# Side-chain changes in a nanobody designed against a putative Se/S carrier protein-like domain

The target was the putative Se/S carrier protein-like domain-containing protein from Carboxydocella.

Target sequence: MIRELIKLKNFCCLVFSSAQQALAAEHIVDTRALPALIIPTPRIITASCGLSLKCRLEDEATVTAVLRAEGIEPEACYICTEGQLPVLKWKGT

Starting nanobody, numbered sequentially rather than by an antibody scheme: DVQLVESGGGVVQPGGSLRLSCVASGYTDDINLMGWYRQAPGKEREKVAHIFYFGFTYYADSAKGRFTISRDESKNTVYLQMNSLRPEDTAAYYCRARTLRYFKSYWGQGTLVTVSS

Predicted starting complex, target first:
């Protein structure tokens, strides 16, 4: 059974250093049909850019690997859970 | 399923303007992105402009400053206002909608834009 990504309450949030970087990442997501969705960055996350990618926990490694292969390094990845503070999963170099 | 119907194409002189419309019908609540692509004869289809469900817009470099994407209050109709048209803008223009549930894309049949002197 496929679950809708927008309704997901426990997810990874990839943040970016600029809107240009976030939109380049979204283009890759779109053309490669990756299981990720561009969203407004959650207010509780301090990030350089107000655009982020949301994906399932199990999909994050694949999404990140494809972005990196295309020359895009996300600023950071957070694990977001409803009702809790985001937990930093990793920070980009 | 989603059906898309484009309109507003035609023949204009260089420097002219056209406004394209795309009406979405069917299961439209699941659309997270609508946008415009174009394909000139002998060329690959290229992205022109997108509008995301939260209102953010994207433009290809060839469209920036000349084209504006917008949508109506219902969010089921998107427009492409094309100003300062050039012969290289001549193409079939296609509307696209992408759904959230399965990341599925739907395409219109296209509307022809011809810019000739």
């Amino acid at each position: 059974m496929i679950r809708e990504l927008i309704k997901l309450k426990n997810f990874c949030c990839l943040v970016f250093s600029s809107a240009q970087q976030a939109l380049a990442a979204e283009h890759i997501v779109d053309t490669r049909a990756l299981p990720a969705l561009i969203i407004p960055t959650p207010r509780i996350i301090t990030a350089s850019c107000g655009l982020s990618l949301k994906c399932r926990l199990e999909d994050e490694a694949t999404v990140t690997a494809v972005l990196r292969a295309e020359g895009i390094e996300p600023e950071a990845c957070y694990i977001c859970t409803e009702g809790q503070l985001p937990v930093l999963k990793w920070k980009g170099t | 399923d989603v059906q898309l119907v484009e309109s507003g194409g035609g023949v204009v002189q260089p420097g002219g303007s056209l406004r394209l419309s795309c009406v979405a019908s069917g299961y439209t609540d699941d659309i997270n992105l609508m946008g415009w692509y174009r394909q000139a004869p002998g060329k690959e289809r290229e992205k022109v402009a997108h509008i995301f469900y939260f209102g953010f817009t994207y433009y290809a470099d060839s469209a920036k400053g000349r084209f504006t994407i917008s949508r109506d209050e219902s969010k089921n109709t998107v427009y492409l206002q094309m100003n300062s048209l050039r012969p290289e803008d001549t193409a079939a223009y296609y509307c696209r909608a992408r759904t959230l549930r399965y990341f599925k894309s739907y395409w219109g049949q296209g509307t022809l834009v011809t810019v000739s002197s």

All structures and binding effects were predicted by computation, and none was measured.

## 1. Position 96

Changing arginine 96 to isoleucine in CDR3 was predicted to be strongly deleterious. Arg96 had formed a salt bridge with Asp30 on a target helix, and the new design could not be placed reliably. Isoleucine is short and uncharged, so loss of that pairing was the likely cause. The starting design remained the incumbent, the best design so far.

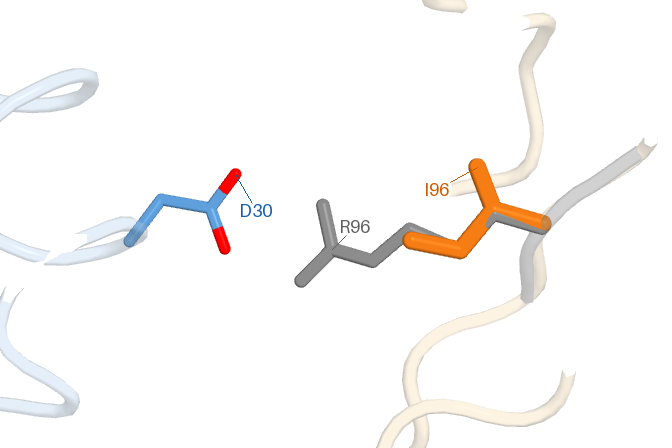
Arginine 96 to isoleucine, overlaid on the incumbent's pose, with the old side chain in gray, the new one in orange and target Asp30 in blue. Here and below, any dashes link polar atoms that lie close in one sampled model; the text follows the consensus of the predictions, so the two can differ.

## 2. Positions 56 and 103

Phenylalanine 56 to valine in CDR2, combined with phenylalanine 103 to isoleucine in CDR3, had a strongly deleterious predicted effect and was discarded. Phe56 had rested against target Leu23 and Leu51, and Phe103 against target Leu5, Pro35 and Ala36. No dependable binding mode emerged. Either smaller side chain might have left a hydrophobic patch underfilled.

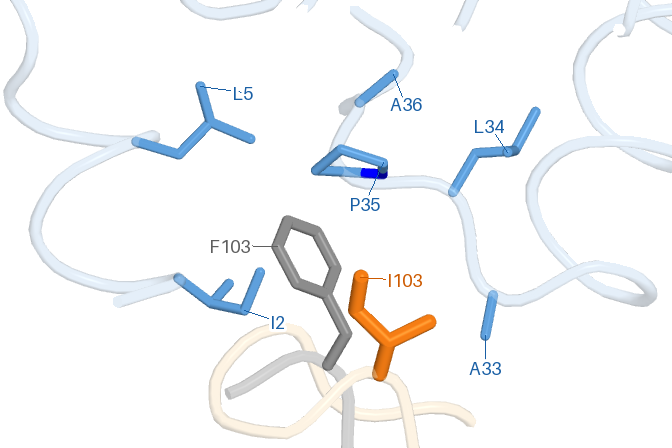
Phenylalanine 103 to isoleucine, with target Ile2, Leu5 and Ala33 through Ala36.

## 3. Positions 52 and 54

Two CDR2 changes, phenylalanine 52 to tyrosine and phenylalanine 54 to asparagine, were together predicted to be highly deleterious. Phe52 had contacted target Glu26 and Ile38, while Phe54 covered target Ile38, Ile39, Pro40 and Leu51. The new design's position was uncertain, and it was dropped. A small polar amide seemed ill suited to the nonpolar strand surface under Phe54, although the hydroxyl added at 52 could also have contributed.

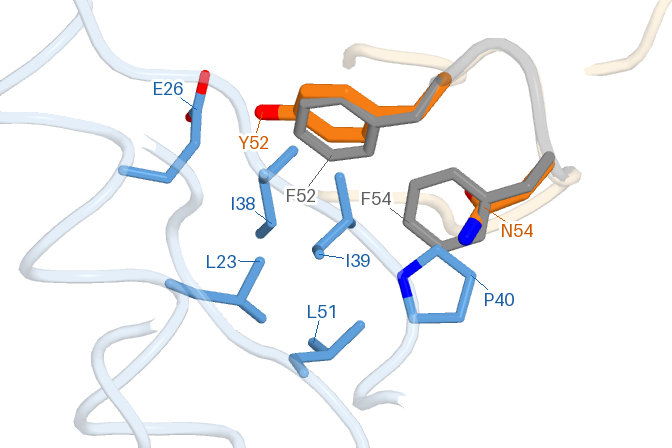
Phenylalanine 52 to tyrosine and phenylalanine 54 to asparagine, overlaid on the incumbent's pose, with target Leu23, Glu26, Ile38, Ile39, Pro40 and Leu51.

## 4. Positions 58 and 101

Tyrosine 58 to phenylalanine in CDR2, with arginine 101 to alanine in CDR3, was predicted to be neutral, leaving the incumbent in place. Either ring at 58 only grazed target Leu23. Arg101's salt bridge to target Glu4 disappeared, and Ala101 merely brushed target Ile2. Binder Phe103 exchanged target Leu5 for Ile2 and Leu34, and binder Tyr53 left target Ile6. The salt bridge therefore appeared dispensable, at least with this rearrangement.

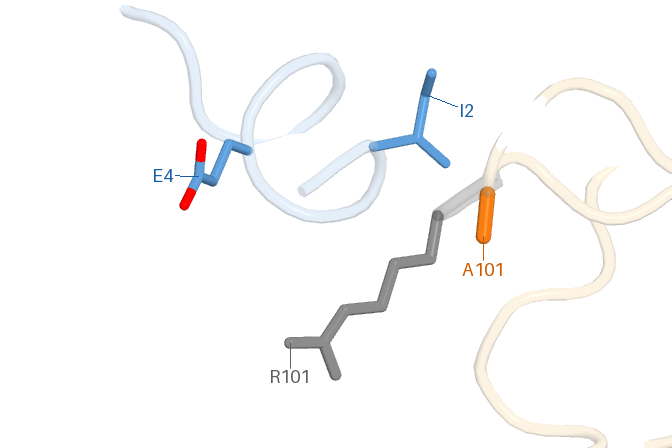
Arginine 101 to alanine, with target Ile2 and Glu4.

## 5. Positions 32 and 56

Asparagine 32 to glutamate in CDR1 was paired with phenylalanine 56 to valine. The predicted effect was severely deleterious, and neither was kept. Asn32 had lain against target Leu37, but the new design had no well-defined pose. A negative charge beside leucine could have been costly, as could reduced coverage of target Leu23 and Leu51 by Val56.

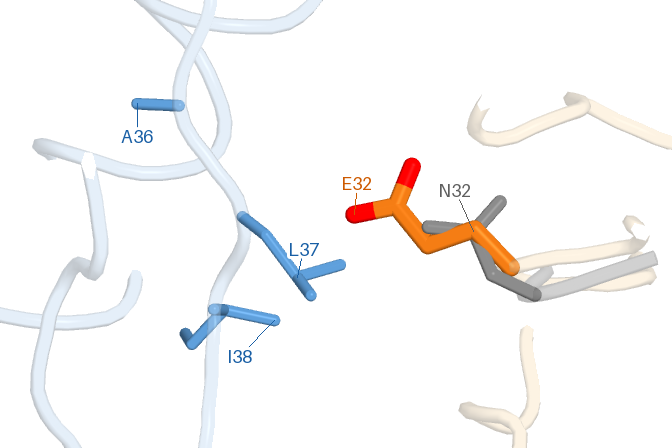
Asparagine 32 to glutamate, with target Ala36, Leu37 and Ile38.

## 6. Positions 52 and 56

Changing phenylalanine 52 to valine and phenylalanine 56 to isoleucine was neutral in the prediction, so the incumbent stood. Val52 kept target Ile38 but lost Glu26, and Ile56 kept target Leu51 but lost Leu23. Binder Phe103 also left target Leu5. Meanwhile, binder Leu33 reached target Asp30, and framework Lys47 formed a salt bridge with that aspartate and packed against target His27. These gains may have offset the losses, and neither ring seemed indispensable.

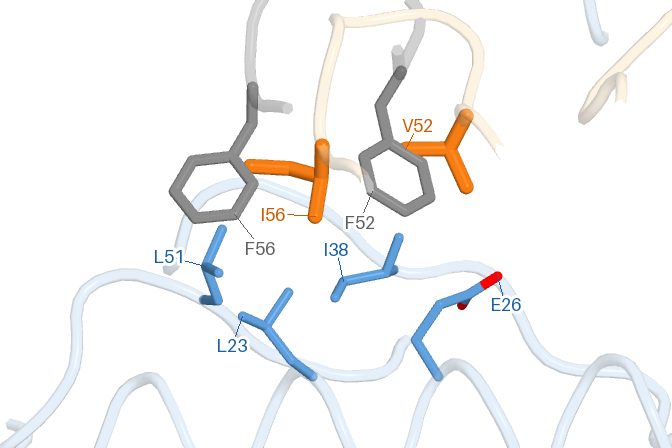
Phenylalanine 52 to valine and phenylalanine 56 to isoleucine, with target Leu23, Glu26, Ile38 and Leu51.

## 7. Position 98

Arginine 98 to lysine in CDR3 was predicted to be deleterious and was rejected. Like Arg96, Arg98 had formed a salt bridge with target Asp30. Lysine preserved the charge, yet the complex could not be modelled with confidence. This suggested a need for arginine's longer reach or its flat guanidinium group, which can engage both oxygens of a carboxylate.

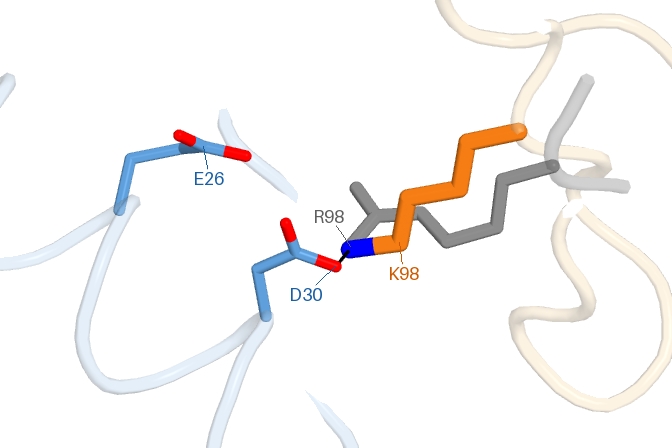
Arginine 98 to lysine, with target Glu26 and Asp30.

## 8. Positions 56 and 102

A design combining phenylalanine 56 to valine with tyrosine 102 to phenylalanine in CDR3 was predicted to be strongly deleterious and was set aside. No reliable pose was found. Tyr102 had made only a glancing contact with target Ile2, whereas Phe56 had packed against target Leu23 and Leu51. Val56 had now appeared in three unfavorable designs and was plausibly too short, although it was never tested alone.

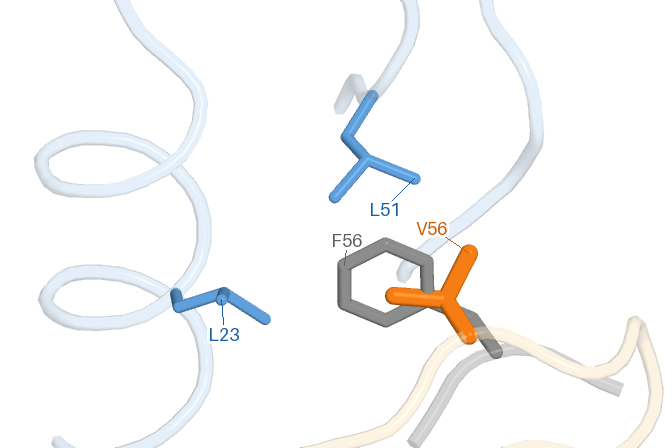
Phenylalanine 56 to valine, with target Leu23 and Leu51.

## 9. Positions 54 and 100

For phenylalanine 54 to leucine together with leucine 100 to phenylalanine in CDR3, the prediction was highly deleterious, and the incumbent was retained. Phe54 had spanned target Ile38 through Pro40 and Leu51, and Leu100 had contacted target Ile6 and Leu37. The new binding geometry was unresolved. Both changes preserved hydrophobicity, which pointed to size or shape at one or both sites.

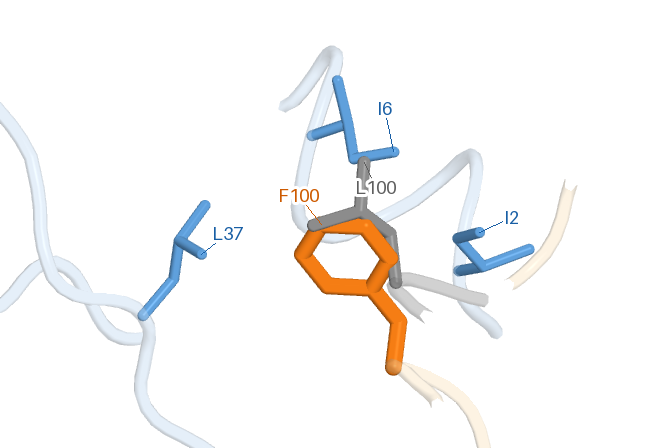
Leucine 100 to phenylalanine, with target Ile2, Ile6 and Leu37.

## 10. Positions 32 and 58

Asparagine 32 to tyrosine with tyrosine 58 to asparagine was predicted to be beneficial, and this design became the incumbent. Tyr32 retained the contact with target Leu37, extended it to Ile38 and formed a hydrogen bond to the Ile38 backbone. Asn58 settled against target Leu23, which Tyr58 had only skimmed. Binder Lys47 lost its hydrogen bond to target His27. Tyrosine's ring and hydroxyl seemed well matched to a strand offering both nonpolar side chains and accessible backbone, but either change could have supplied the gain.

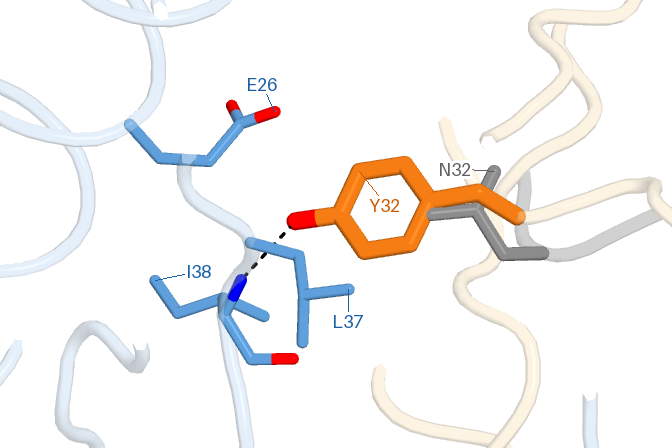
Asparagine 32 to tyrosine, with target Glu26, Leu37 and Ile38.

## 11. Position 100

Made alone, leucine 100 to phenylalanine had a beneficial predicted effect and was carried forward. Phe100 contacted target Ile6 and Leu37, as leucine had, and binder Tyr53 gained a hydrogen bond to the backbone of target Ile38. The larger ring may have filled the site better and helped seat CDR2. This implicated Leu54 in the outcome of design 9, although the background sequence had since changed.

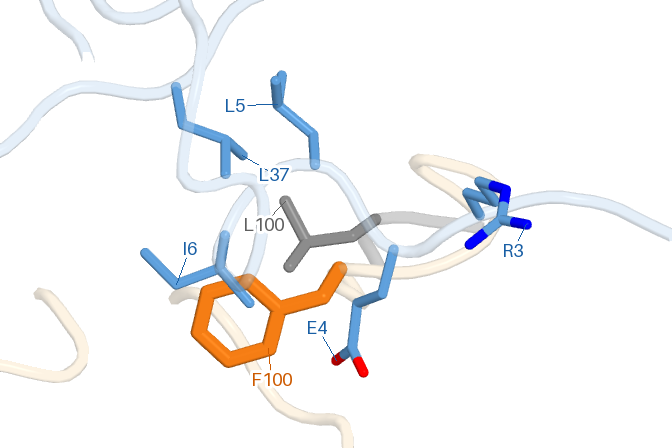
Leucine 100 to phenylalanine, with target Arg3, Glu4, Leu5, Ile6 and Leu37.

## 12. Position 32

Tyrosine 32 to leucine was predicted to be strongly deleterious, so Tyr32 stayed. Leu32 still touched target Leu37 but lost both the packing and the backbone hydrogen bond at Ile38. Binder Tyr53 also left target Ile6, and a new salt bridge from binder Arg98 to target Glu26 did not compensate. Hydrophobicity alone appeared insufficient here, supporting a role for tyrosine's reach and hydroxyl.

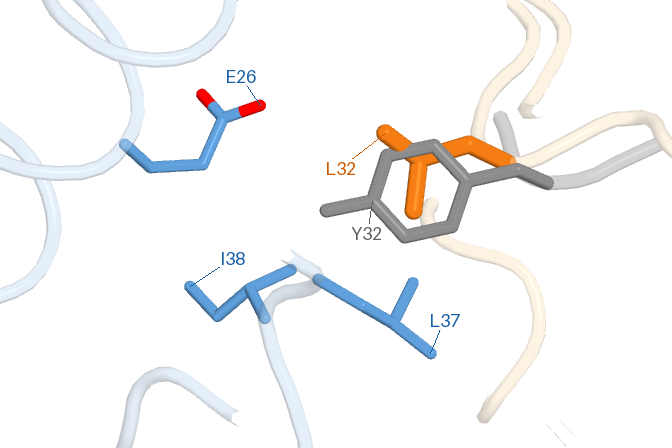
Tyrosine 32 to leucine, with target Glu26, Leu37 and Ile38.

## 13. Position 56

The change of phenylalanine 56 to leucine was predicted to be beneficial and gave a new incumbent. Leu56 kept target Leu51 but gave up Leu23, so the contacts did not explain the gain. Together with the isoleucine and valine designs, the result suggested that a medium-sized aliphatic side chain suited this site, with valine perhaps too small.

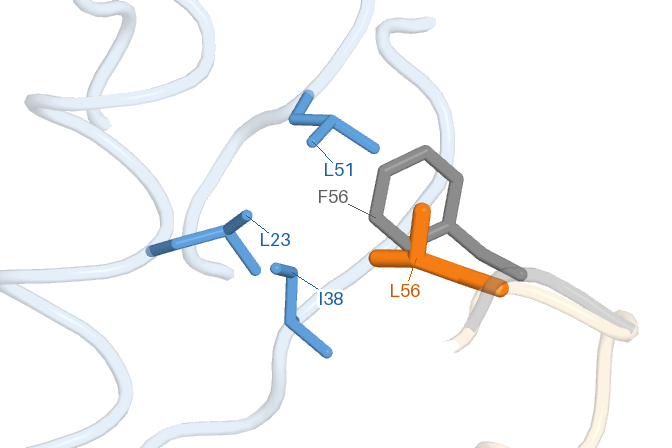
Phenylalanine 56 to leucine, with target Leu23, Ile38 and Leu51.

## 14. Position 100

Changing phenylalanine 100 to arginine was severely deleterious in the prediction and was not adopted. Arg100 still lay against target Ile6 and Leu37, but binder Tyr53 lost its hydrogen bond to the target Ile38 backbone. Binder Phe103 gained a contact with target Ala36, and binder Asp30 moved away from the like charge of target Glu4. These apparent advantages were probably outweighed by the lost bond and by placing a charge against nonpolar residues.

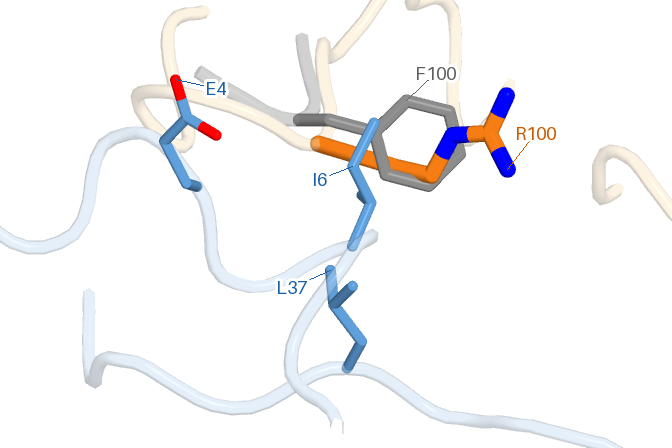
Phenylalanine 100 to arginine, with target Glu4, Ile6 and Leu37.

## 15. Position 28

Threonine 28 to isoleucine in CDR1 was predicted to be highly deleterious, and Thr28 was retained. Neither residue contacted the target consistently, and the only loss was binder Arg101's packing against target Glu4. The contacts did not account for so large an effect, though altered loop conformation was a possibility.

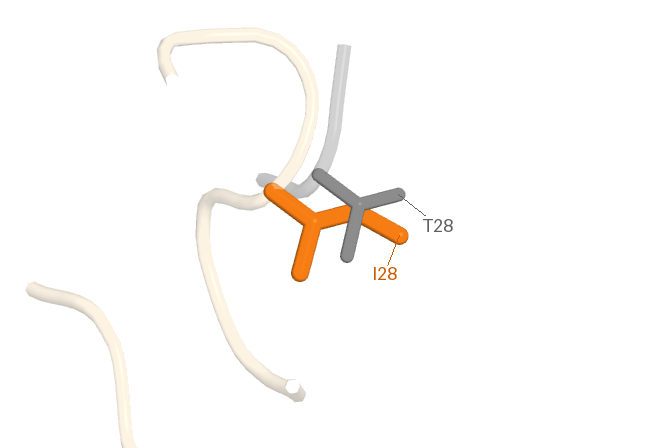
Threonine 28 to isoleucine, with no target residue near enough to be drawn.

## 16. Positions 52 and 102

Phenylalanine 52 to lysine, combined with tyrosine 102 to methionine, was predicted to be strongly deleterious and was discarded. In the incumbent, Phe52 packed against target Glu26 and Ile38, and Tyr102 against target Ile2. The new design could not be positioned with confidence. Lysine might have paired with Glu26, but its charge could have been unfavorable beside Ile38. Loss of the ring at 102 was another possible cause.

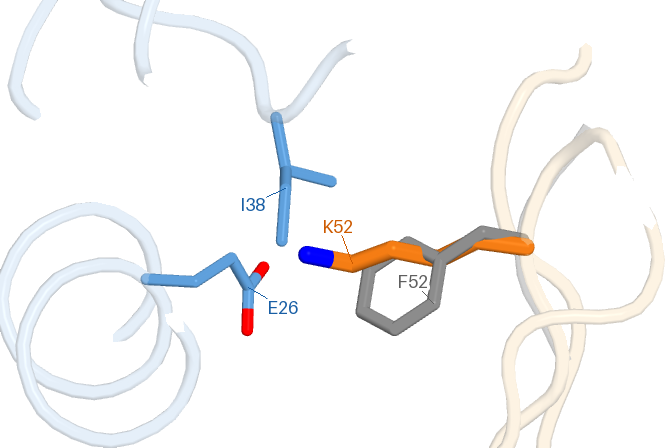
Phenylalanine 52 to lysine, overlaid on the incumbent's pose, with target Glu26 and Ile38.

## Best design and target preferences

Design 13 was the best overall, carrying Tyr32, Leu56, Asn58 and Phe100. Its interface was modelled with confidence, and its predicted binding was far better than that of the starting nanobody.

Final sequence: DVQLVESGGGVVQPGGSLRLSCVASGYTDDIYLMGWYRQAPGKEREKVAHIFYFGLTNYADSAKGRFTISRDESKNTVYLQMNSLRPEDTAAYYCRARTFRYFKSYWGQGTLVTVSS

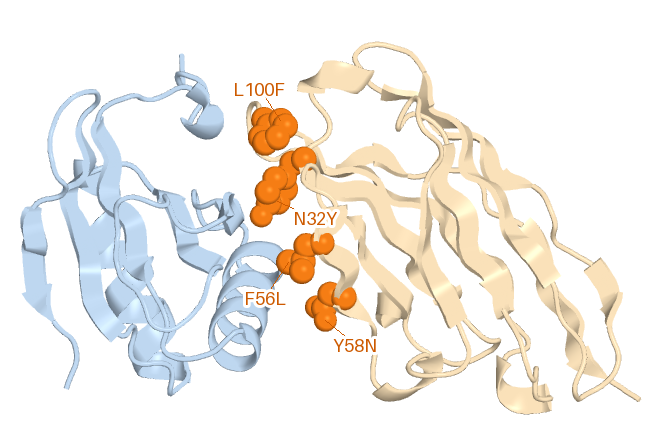
The final complex, with the target in pale blue, the binder in pale orange and the side chains that differ from the start as orange spheres.

The predictions favored hydrophobic coverage of the target strand from Leu37 to Pro40 and its neighbors, anchored by hydrogen bonds from binder Tyr32 and Tyr53 to the Ile38 backbone. Phenylalanine was preferred at binder position 100, against target Ile6 and Leu37, and leucine at 56, against target Leu51. Binder Phe54 on the strand and Phe103 against target Leu5, Pro35 and Leu37 also appeared worth keeping, although both were changed only in pairs. At target Asp30, the predictions favored arginine at both binder positions 96 and 98. Positions 58 and 101 seemed more tolerant, and 52 accepted valine in one combination.

The predictions argued against replacing Arg96 or Arg98, introducing charge at hydrophobic sites, and using leucine at 32 or isoleucine at 28. On the weaker evidence of paired changes, they also disfavored valine at 56 and smaller side chains at 54.